# Substitutions in a minibinder against a bacterial catechol 2,3-dioxygenase-like enzyme

The surface that the binder covers has two neighbouring parts. In one, a loop carrying histidine, glutamate, serine and leucine lies beside a strand tyrosine. In the other, a helix presents methionine and alanine among polar side chains. The target is a bacterial enzyme of the catechol 2,3-dioxygenase-like lactoylglutathione lyase family, and the binder is a helical protein of 93 residues.

Target sequence: MKLGYTIIYVADVPKTIAFYEAAFGLQQRFIHESNLYGEMETGETVLAFAGNEAAEMNGLAILPNDPKGPAAGWEICFVTDDVAAAYDRALSNGCRPVSAPSLKPWGQSVSYVRDLDGCIVEIASPIQKPT

Starting binder sequence: SLKSRFSFVYERAKGPLTDRYVFFSIIPVLLKMKKLSEEYGINYSNEELIDIGAELYKKALESRGDLETKEDMRELNREVLKEFKKILEEKKQ

Predicted structure:
């Protein structure tokens, strides 16, 4: 078994995809013509977005993300060699700050923002492999 | 599941019409049926819309071969919406 997809239910799929392109430098893979589903070009595990109403019609009871309330109990982490620059880009493109970059005891630089729907996004340096 | 309720559509879908493409082509039809019924003063539940939609898709497929292109799926979806509108107009009378 492999982790194939992470699907975030959002209010506006094309808007969220454009937001992730601007804020995090990701690229769209495609948006379904319904505008209810789209994918980012994120390698083997696909970051995808689906409309909140699509979840409801599929019989999934969800609590929609709320940018003004507490975040849902999960996060996505983007790894980069320049956490400070990525954090500044995210804020310049509409992310809300949660925690500025700081060095953790295990040697990783870590920051947190919230995206346009209020999802927690971690921006972190790579964990160095011991040698 | 929604996929199992519409399995006969997936069975006809070929080539570029992946299971994911078909799934996200059917959902907006059901949502449009919901909006349209509300315009007629009728409040169907999601389960009722799924039941009606499944029957309409089944009937629309009786006169069709396999779905081989995205345009085939669009034509199928238009037929389903057209037939649903007829149902609503009959109820208005």
């Amino acid at each position: 078994m492999k982790l194939g997809y992470t699907i975030i239910y959002v209010a506006d799929v094309p808007k969220t995809i454009a937001f992730y392109e601007a804020a995090f430098g990701l690229q769209q893979r495609f948006i379904h013509e319904s505008n209810l589903y789209g994918e980012m070009e994120t390698g083997e595990t696909v970051l995808a977005f689906a409309g909140n109403e699509a979840a409801e019609m599929n019989g999934l009871a969800i609590l929609p993300n709320d940018p003004k309330g507490p975040a849902a109990g999960w996060e996505i982490c983007f790894v980069t060699d320049d956490v400070a620059a990525a954090y500044d880009r995210a804020l310049s493109n509409g992310c809300r700050p949660v925690s500025a970059p700081s060095l953790k005891p295990w040697g990783q630089s870590v920051s947190y923002v919230r995206d346009l729907d209020g999802c927690i996004v971690e921006i972190a340096s790579p964990i160095q492999k011991p040698t | 599941s929604l996929k199992s309720r519409f399995s006969f559509v997936y069975e006809r879908a070929k080539g570029p019409l992946t299971d994911r493409y078909v799934f996200f082509s059917i959902i907006p039809v059901l949502l449009k049926m919901k909006k349209l019924s509300e315009e007629y003063g009728i409040n169907y539940s999601n389960e009722e819309l799924i039941d009606i939609g499944a029957e309409l898709y089944k009937k629309a497929l009786e006169s069709r071969g396999d779905l081989e292109t995205k345009e085939d799926m669009r034509e199928l979806n238009r037929e389903v919406l057209k037939e649903f509108k007829k149902i609503l107009e009959e109820k208005k009378q």

Target residues are always labelled as such, and all others belong to the binder. Helix 2 of the binder spans the site, with R20, Y21, F24, S25 and P28 against the loop and strands, and F23, I27, L30 and L31 against the target helix. L2 in helix 1 meets target N58, N46 and I50 in helix 3 meet target M57, and R74 in helix 4 forms a salt bridge with target E33.

All structures and binding changes are computed predictions, unconfirmed by measurement. Each trial modifies the best design so far, called the reference, and is compared with it.

## Trial 1: I50T

I50T puts a smaller, polar side chain where isoleucine in helix 3 rests against target M57. Predicted binding stays about where it was, and the starting design remains the reference.

T50 has no lasting target contact, but L2 reaches target M57, R20 pairs with target E39, and N46 hydrogen-bonds to the backbone of target E56. These gains may offset the loss, or the isoleucine may contribute little.

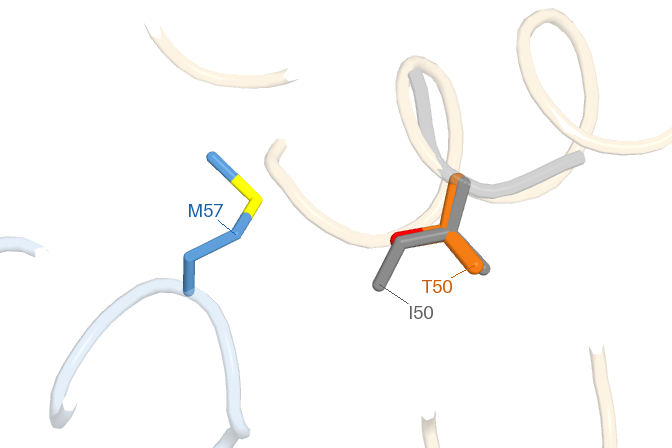
I50T beside target M57, with the old side chain in gray, the new one in orange and the target in blue. In every panel, a dashed line is a polar contact in that particular model; a bond that most other predictions lack is treated as absent in the text.

## Trial 2: L30D

L30D replaces a helix 2 leucine that lies against target M57. The variant is predicted to be a far weaker binder than the reference and is dropped.

The model cannot place this binder reliably, so its contacts are unknown. A likely cost is stripping water from a charged carboxylate next to the nonpolar methionine.

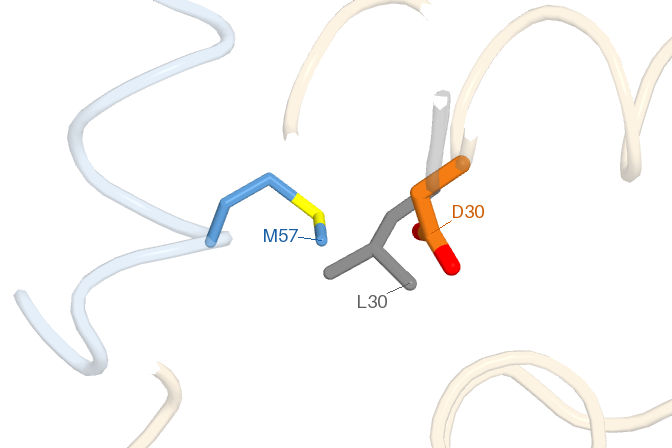
L30D beside target M57.

## Trial 3: L2T, I27L and R74K

These substitutions alter L2, which touches target N58, I27, which covers target A54 and M57, and R74, the partner of target E33. In this model, they appear to leave the binder worse at binding, and none is kept.

No dependable bound arrangement emerges. Leucine branches differently from isoleucine, lysine offers fewer hydrogen-bonding options than arginine, and threonine has less nonpolar surface than leucine. Any of these differences could matter.

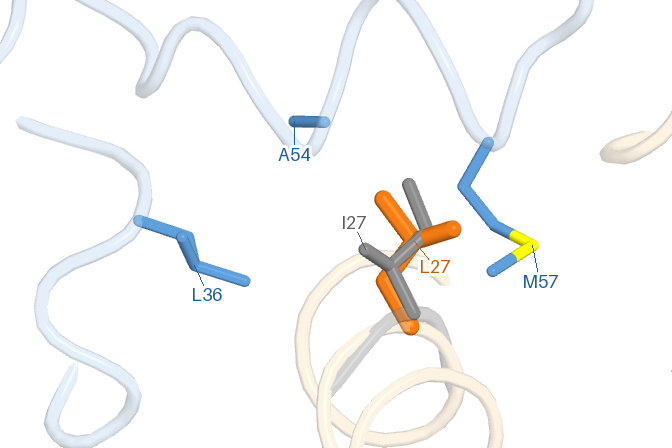
I27L with target L36, A54 and M57.

## Trial 4: L2F, L30P and L31K

Three leucines change: L2 at target N58, L30 at target M57, and L31 at target E53 and M57. In a word, the prediction is neutral, and the reference stands.

F2 lies on target M57 and K31 forms a salt bridge with target E53, while P30 makes no persistent contact. R20 gains target E39, F24 gains target A54 and I27 gains target L36, whereas P28 loses target S34 and N46 loses target M57. Proline usually strains a helix, so the new contacts may be masking a cost.

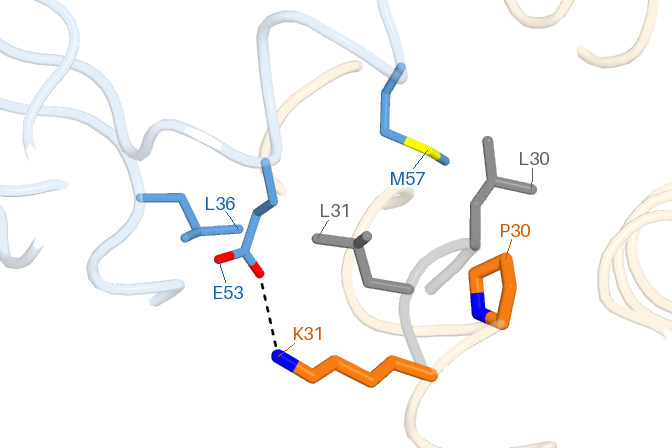
L31K and L30P with target L36, E53 and M57.

## Trial 5: P16S, I26F and I50Q

Of the residues replaced, only I50 has a consistent partner, target M57. P16 lies in a loop and I26 in helix 2. Computed affinity stays roughly level with the reference, and the substitutions are not carried forward.

S16 and F26 remain out of regular contact. Q50 hydrogen-bonds to the backbone of target M57, a residue that L2 now also touches. Trading nonpolar contact for a hydrogen bond seems about even in this setting.

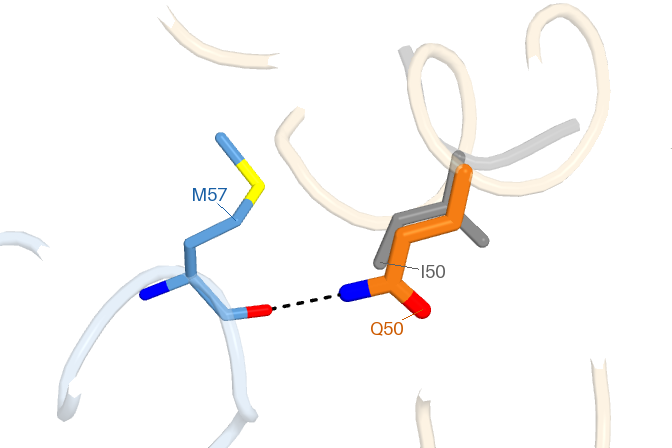
I50Q beside target M57.

## Trial 6: I27V and L30V

Valine shortens both I27, which contacts target A54 and M57, and L30, which contacts target M57. Modelled binding goes down, so the reference is retained.

The variant's position on the target is uncertain. Two shorter side chains probably enclose the methionine less well, and valine favors helices less than leucine does, but the two substitutions cannot be judged separately.

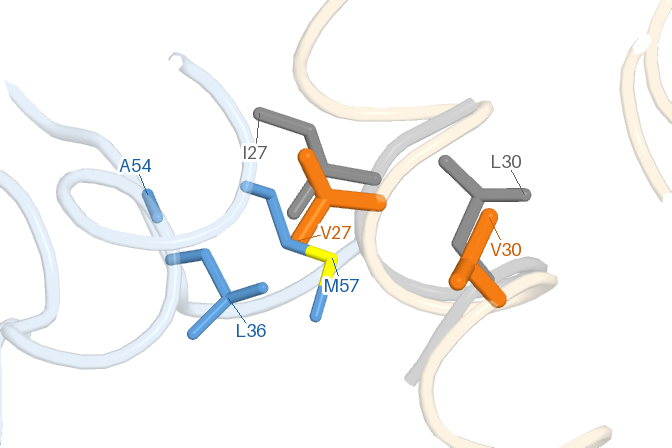
I27V and L30V with target L36, A54 and M57.

## Trial 7: Y21Q

Y21Q replaces a tyrosine that lies against target H32, shares a backbone hydrogen bond with it, and also hydrogen-bonds to target E33. The variant is expected to be a weaker binder than the reference and is set aside.

There is no trustworthy complex to inspect. Glutamine can form hydrogen bonds but has no ring, which suggests that aromatic contact with target H32 matters.

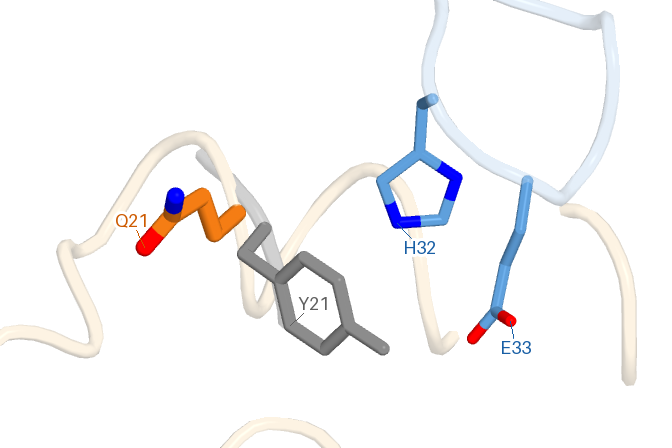
Y21Q with target H32 and E33.

## Trial 8: Y21H and F24Y

Two helix 2 rings change together: Y21, at target H32 and E33, and F24, which contacts target H32, L36, Y37 and A50 and has a backbone hydrogen bond with target S34. In this model, the pair appears to make the binder better at binding, and the variant becomes the reference.

H21 keeps the packing and backbone bond with target H32 and adds a hydrogen bond to it, giving up the one to target E33. Y24 retains the phenylalanine's partners except target A50. Rings with suitably placed polar groups plausibly suit this partly polar surface, although neither substitution can be credited alone.

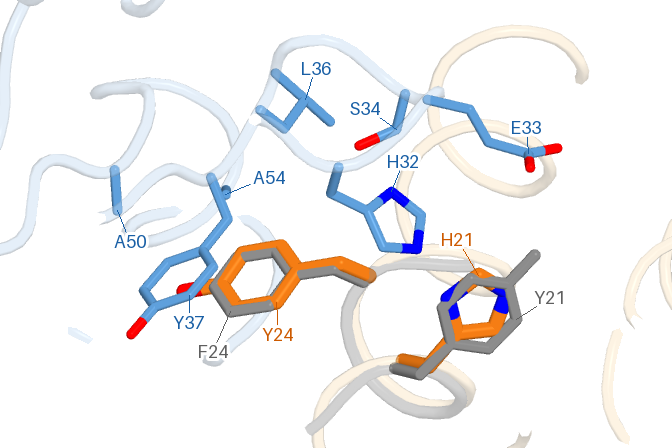
F24Y and Y21H with target H32, E33, S34, L36, Y37, A50 and A54.

## Trial 9: I50F

I50F introduces an aromatic ring where isoleucine meets target M57. The one-word summary of the predicted binding is worse, and isoleucine stays.

F50 still rests on target M57, so the contacts do not explain the decline. The rigid ring may fit less comfortably among the side chains surrounding the methionine.

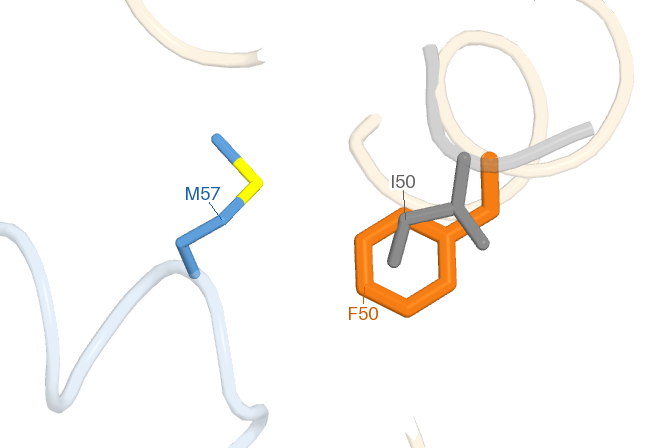
I50F beside target M57.

## Trial 10: R20G, Y24N and L30A

Three helix 2 side chains shrink. R20 touches target Y5 and Y37 and hydrogen-bonds to the latter, Y24 engages target H32, S34, L36 and Y37, and L30 meets target M57. Predicted affinity falls steeply relative to the reference, and the variant is discarded.

The model finds no convincing placement. Contact area is probably lost from both parts of the site at once, and glycine may also loosen the helix.

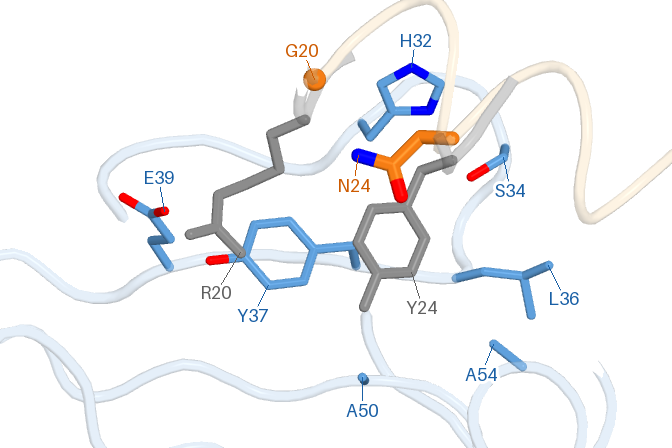
Y24N and R20G with target residues including H32, S34, L36, Y37 and E39.

## Trial 11: T18D

T18D adds a negative charge at a loop position with no regular target partner. Computed binding stays essentially put, as does the reference.

D18 likewise makes no sustained contact, which probably explains why the charge is tolerated.

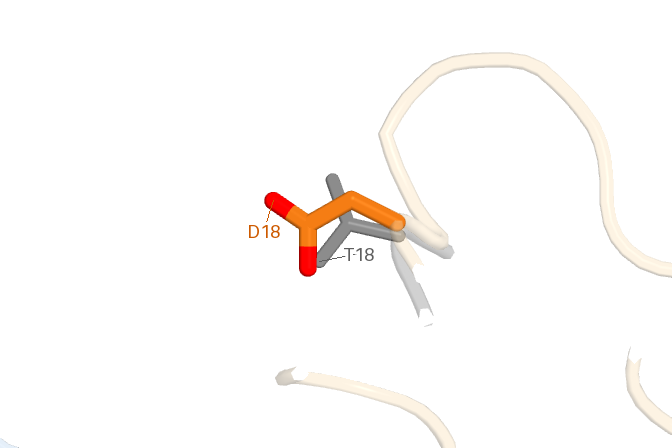
T18D, with no target residue near enough to be drawn.

## Trial 12: I50L

I50L moves the branch point of a side chain that contacts target M57. The variant is predicted to bind much like the reference and is not adopted.

L50 only grazes target M57. Together with I50T, this suggests that close nonpolar packing from this position is dispensable.

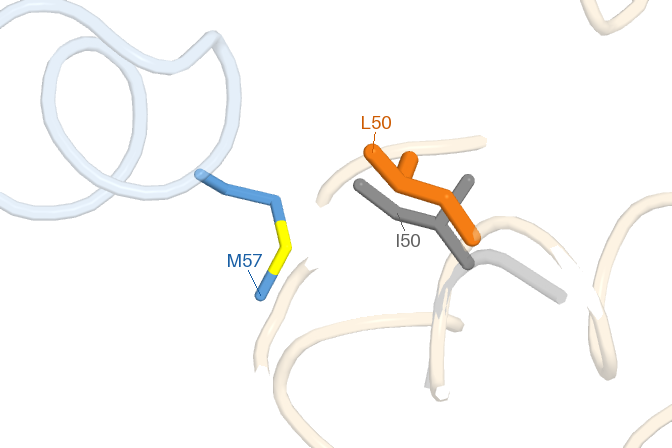
I50L beside target M57.

## Trial 13: R20M, S25A and I50Q

Before these substitutions, R20 lies along target Y5 and Y37 with a hydrogen bond to the latter, S25 hydrogen-bonds to target H32, and I50 touches target M57. In this model, the combination appears to improve binding, and all three enter the reference.

M20 rests on target Y37, and A25 just brushes target H32. Q50 and N46 hydrogen-bond to the backbones of target M57 and E56, respectively. Helix 3 may be better anchored, and alanine may stabilize helix 2. The source of the gain is unresolved, particularly as I50Q was also part of a neutral combination.

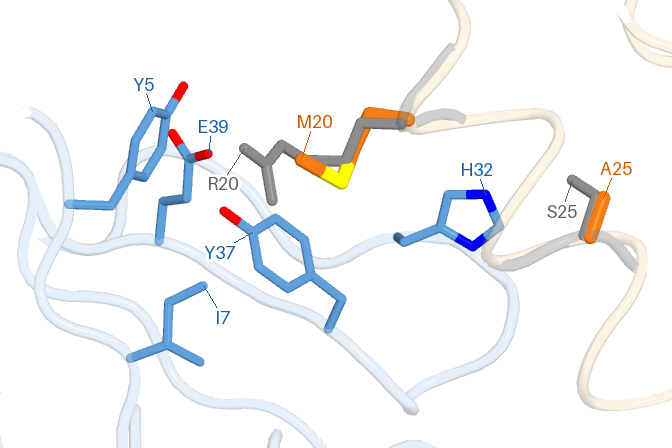
R20M and S25A with target Y5, I7, H32, Y37 and E39.

## Trial 14: L30R, N46F and L49F

Larger side chains replace three residues around target M57. L30 and N46 press against it and L49 skims it, while N46 also hydrogen-bonds to the backbone of target E56. Put briefly, predicted binding is far worse, and the reference is unchanged.

R30 still contacts target M57, F46 lies on target E56 and M57 without the hydrogen bond, and F49 has no stable partner. The bonds from Y24 to target S34 and from Q50 to target M57 also disappear. Added bulk may displace helix 3, and a charge at position 30 may again be unfavorable.

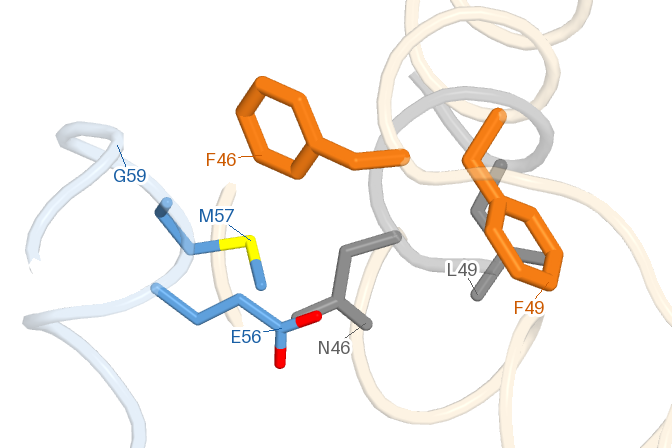
N46F and L49F with target E56, M57 and G59.

## Trial 15: F23Y and R74K

F23Y adds a hydroxyl to the ring against target N58, and R74K changes the salt-bridge partner of target E33. Modelled affinity falls relative to the reference, so neither is kept.

Y23 retains its contact and adds a hydrogen bond to target N58, L2 gains a backbone hydrogen bond with the same residue, and K74 preserves the salt bridge. These contacts do not account for the loss. New hydrogen bonds may fail to repay the removal of water, or lysine may be the poorer partner, since R74K also occurs in trial 3.

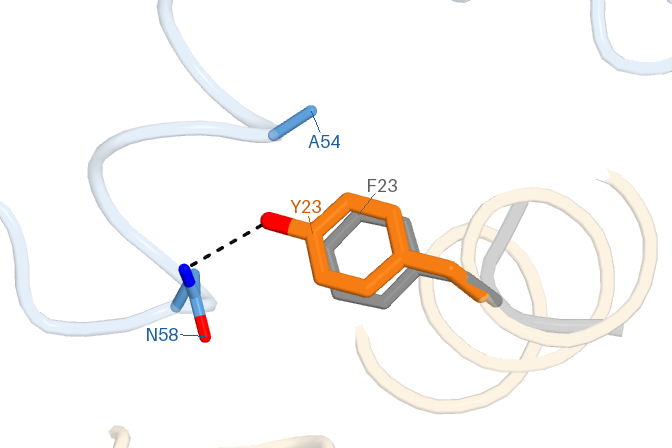
F23Y with target A54 and N58.

## Trial 16: P28A

P28A replaces a proline within helix 2 that sits against target S34 and L36. Predicted binding goes up sharply, and the variant becomes the reference.

A28 touches both residues only lightly, L31 gains contact with target L36, and Y24 loses its backbone hydrogen bond with target S34. These shifts hardly explain so large a gain. Alanine restores the backbone amide hydrogen that proline lacks, so a more regular, stable helix is a plausible cause.

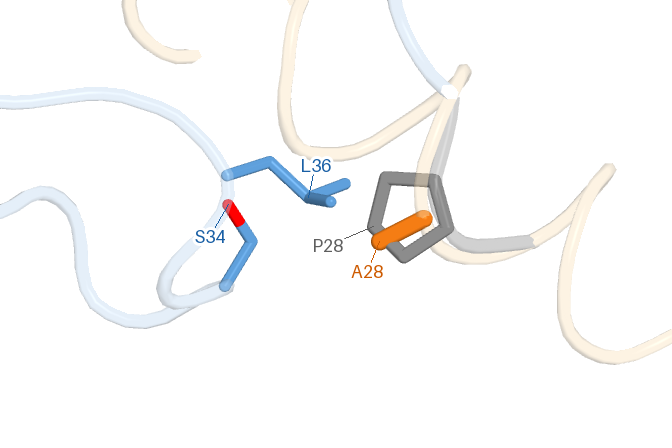
P28A with target S34 and L36.

## Trial 17: N46Q and Q50N

One amide side chain lengthens and another shortens. N46 touches target M57 and hydrogen-bonds to the backbone of target E56, while Q50 bonds to the backbone of target M57. The variant is computed to be a much weaker binder than the reference and is not retained.

Both hydrogen bonds vanish. Q46 still touches target M57, but N50 has no steady partner and L30 loses the methionine. New contacts from I27 to target N58 and from K35 to target E53, the latter a salt bridge, do not compensate. Since both side chains remain amides, their reach is the likely issue.

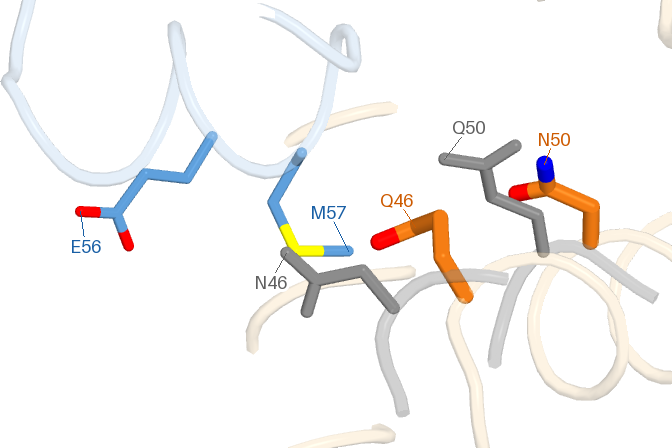
N46Q and Q50N with target E56 and M57.

## The design with R20M, Y21H, F24Y, S25A, P28A and I50Q

The best design overall comes from trial 16 and includes the substitutions of trials 8 and 13. It is predicted to bind far better than the starting design, and its interface is modelled with confidence.

Final binder sequence: SLKSRFSFVYERAKGPLTDMHVFYAIIAVLLKMKKLSEEYGINYSNEELQDIGAELYKKALESRGDLETKEDMRELNREVLKEFKKILEEKKQ

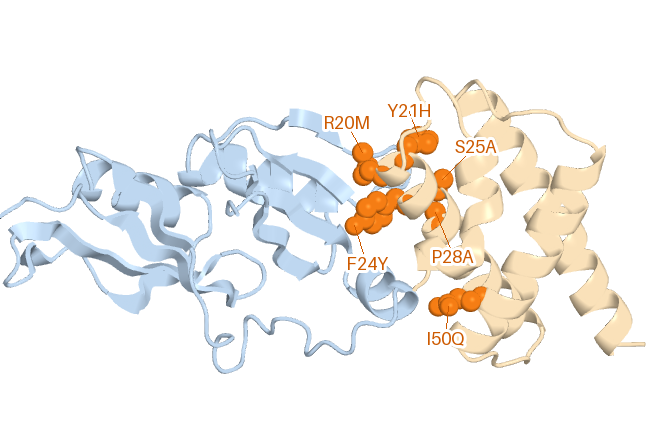
The whole final complex, with the target in pale blue, the binder in pale orange and the side chains that differ from the start as orange spheres.

## What the predictions favor at this surface

Helix 2 carries most of the interface. Against target H32, L36 and Y37, the predictions favor rings at positions 21 and 24, with histidine and tyrosine the best pair tried. M20, lying on target F30 and Y37, and A25 are supported as part of a combination. Alanine in place of proline at 28 is the clearest single gain.

Around target M57, the favored arrangement combines nonpolar I27, L30 and L31 with N46 and Q50, amides of suitable length to reach the target backbone. The best design also keeps F23 against target N58 and R74 paired with target E33.

The predictions disfavor aspartate at 30, glutamine at 21 and phenylalanine at 50. They also disfavor the combinations that trim positions 27 and 30 or positions 20, 24 and 30, crowd target M57, exchange the amides at 46 and 50, or include lysine at 74. Side-chain fit and a regular helix appear to matter more here than simply adding contacts.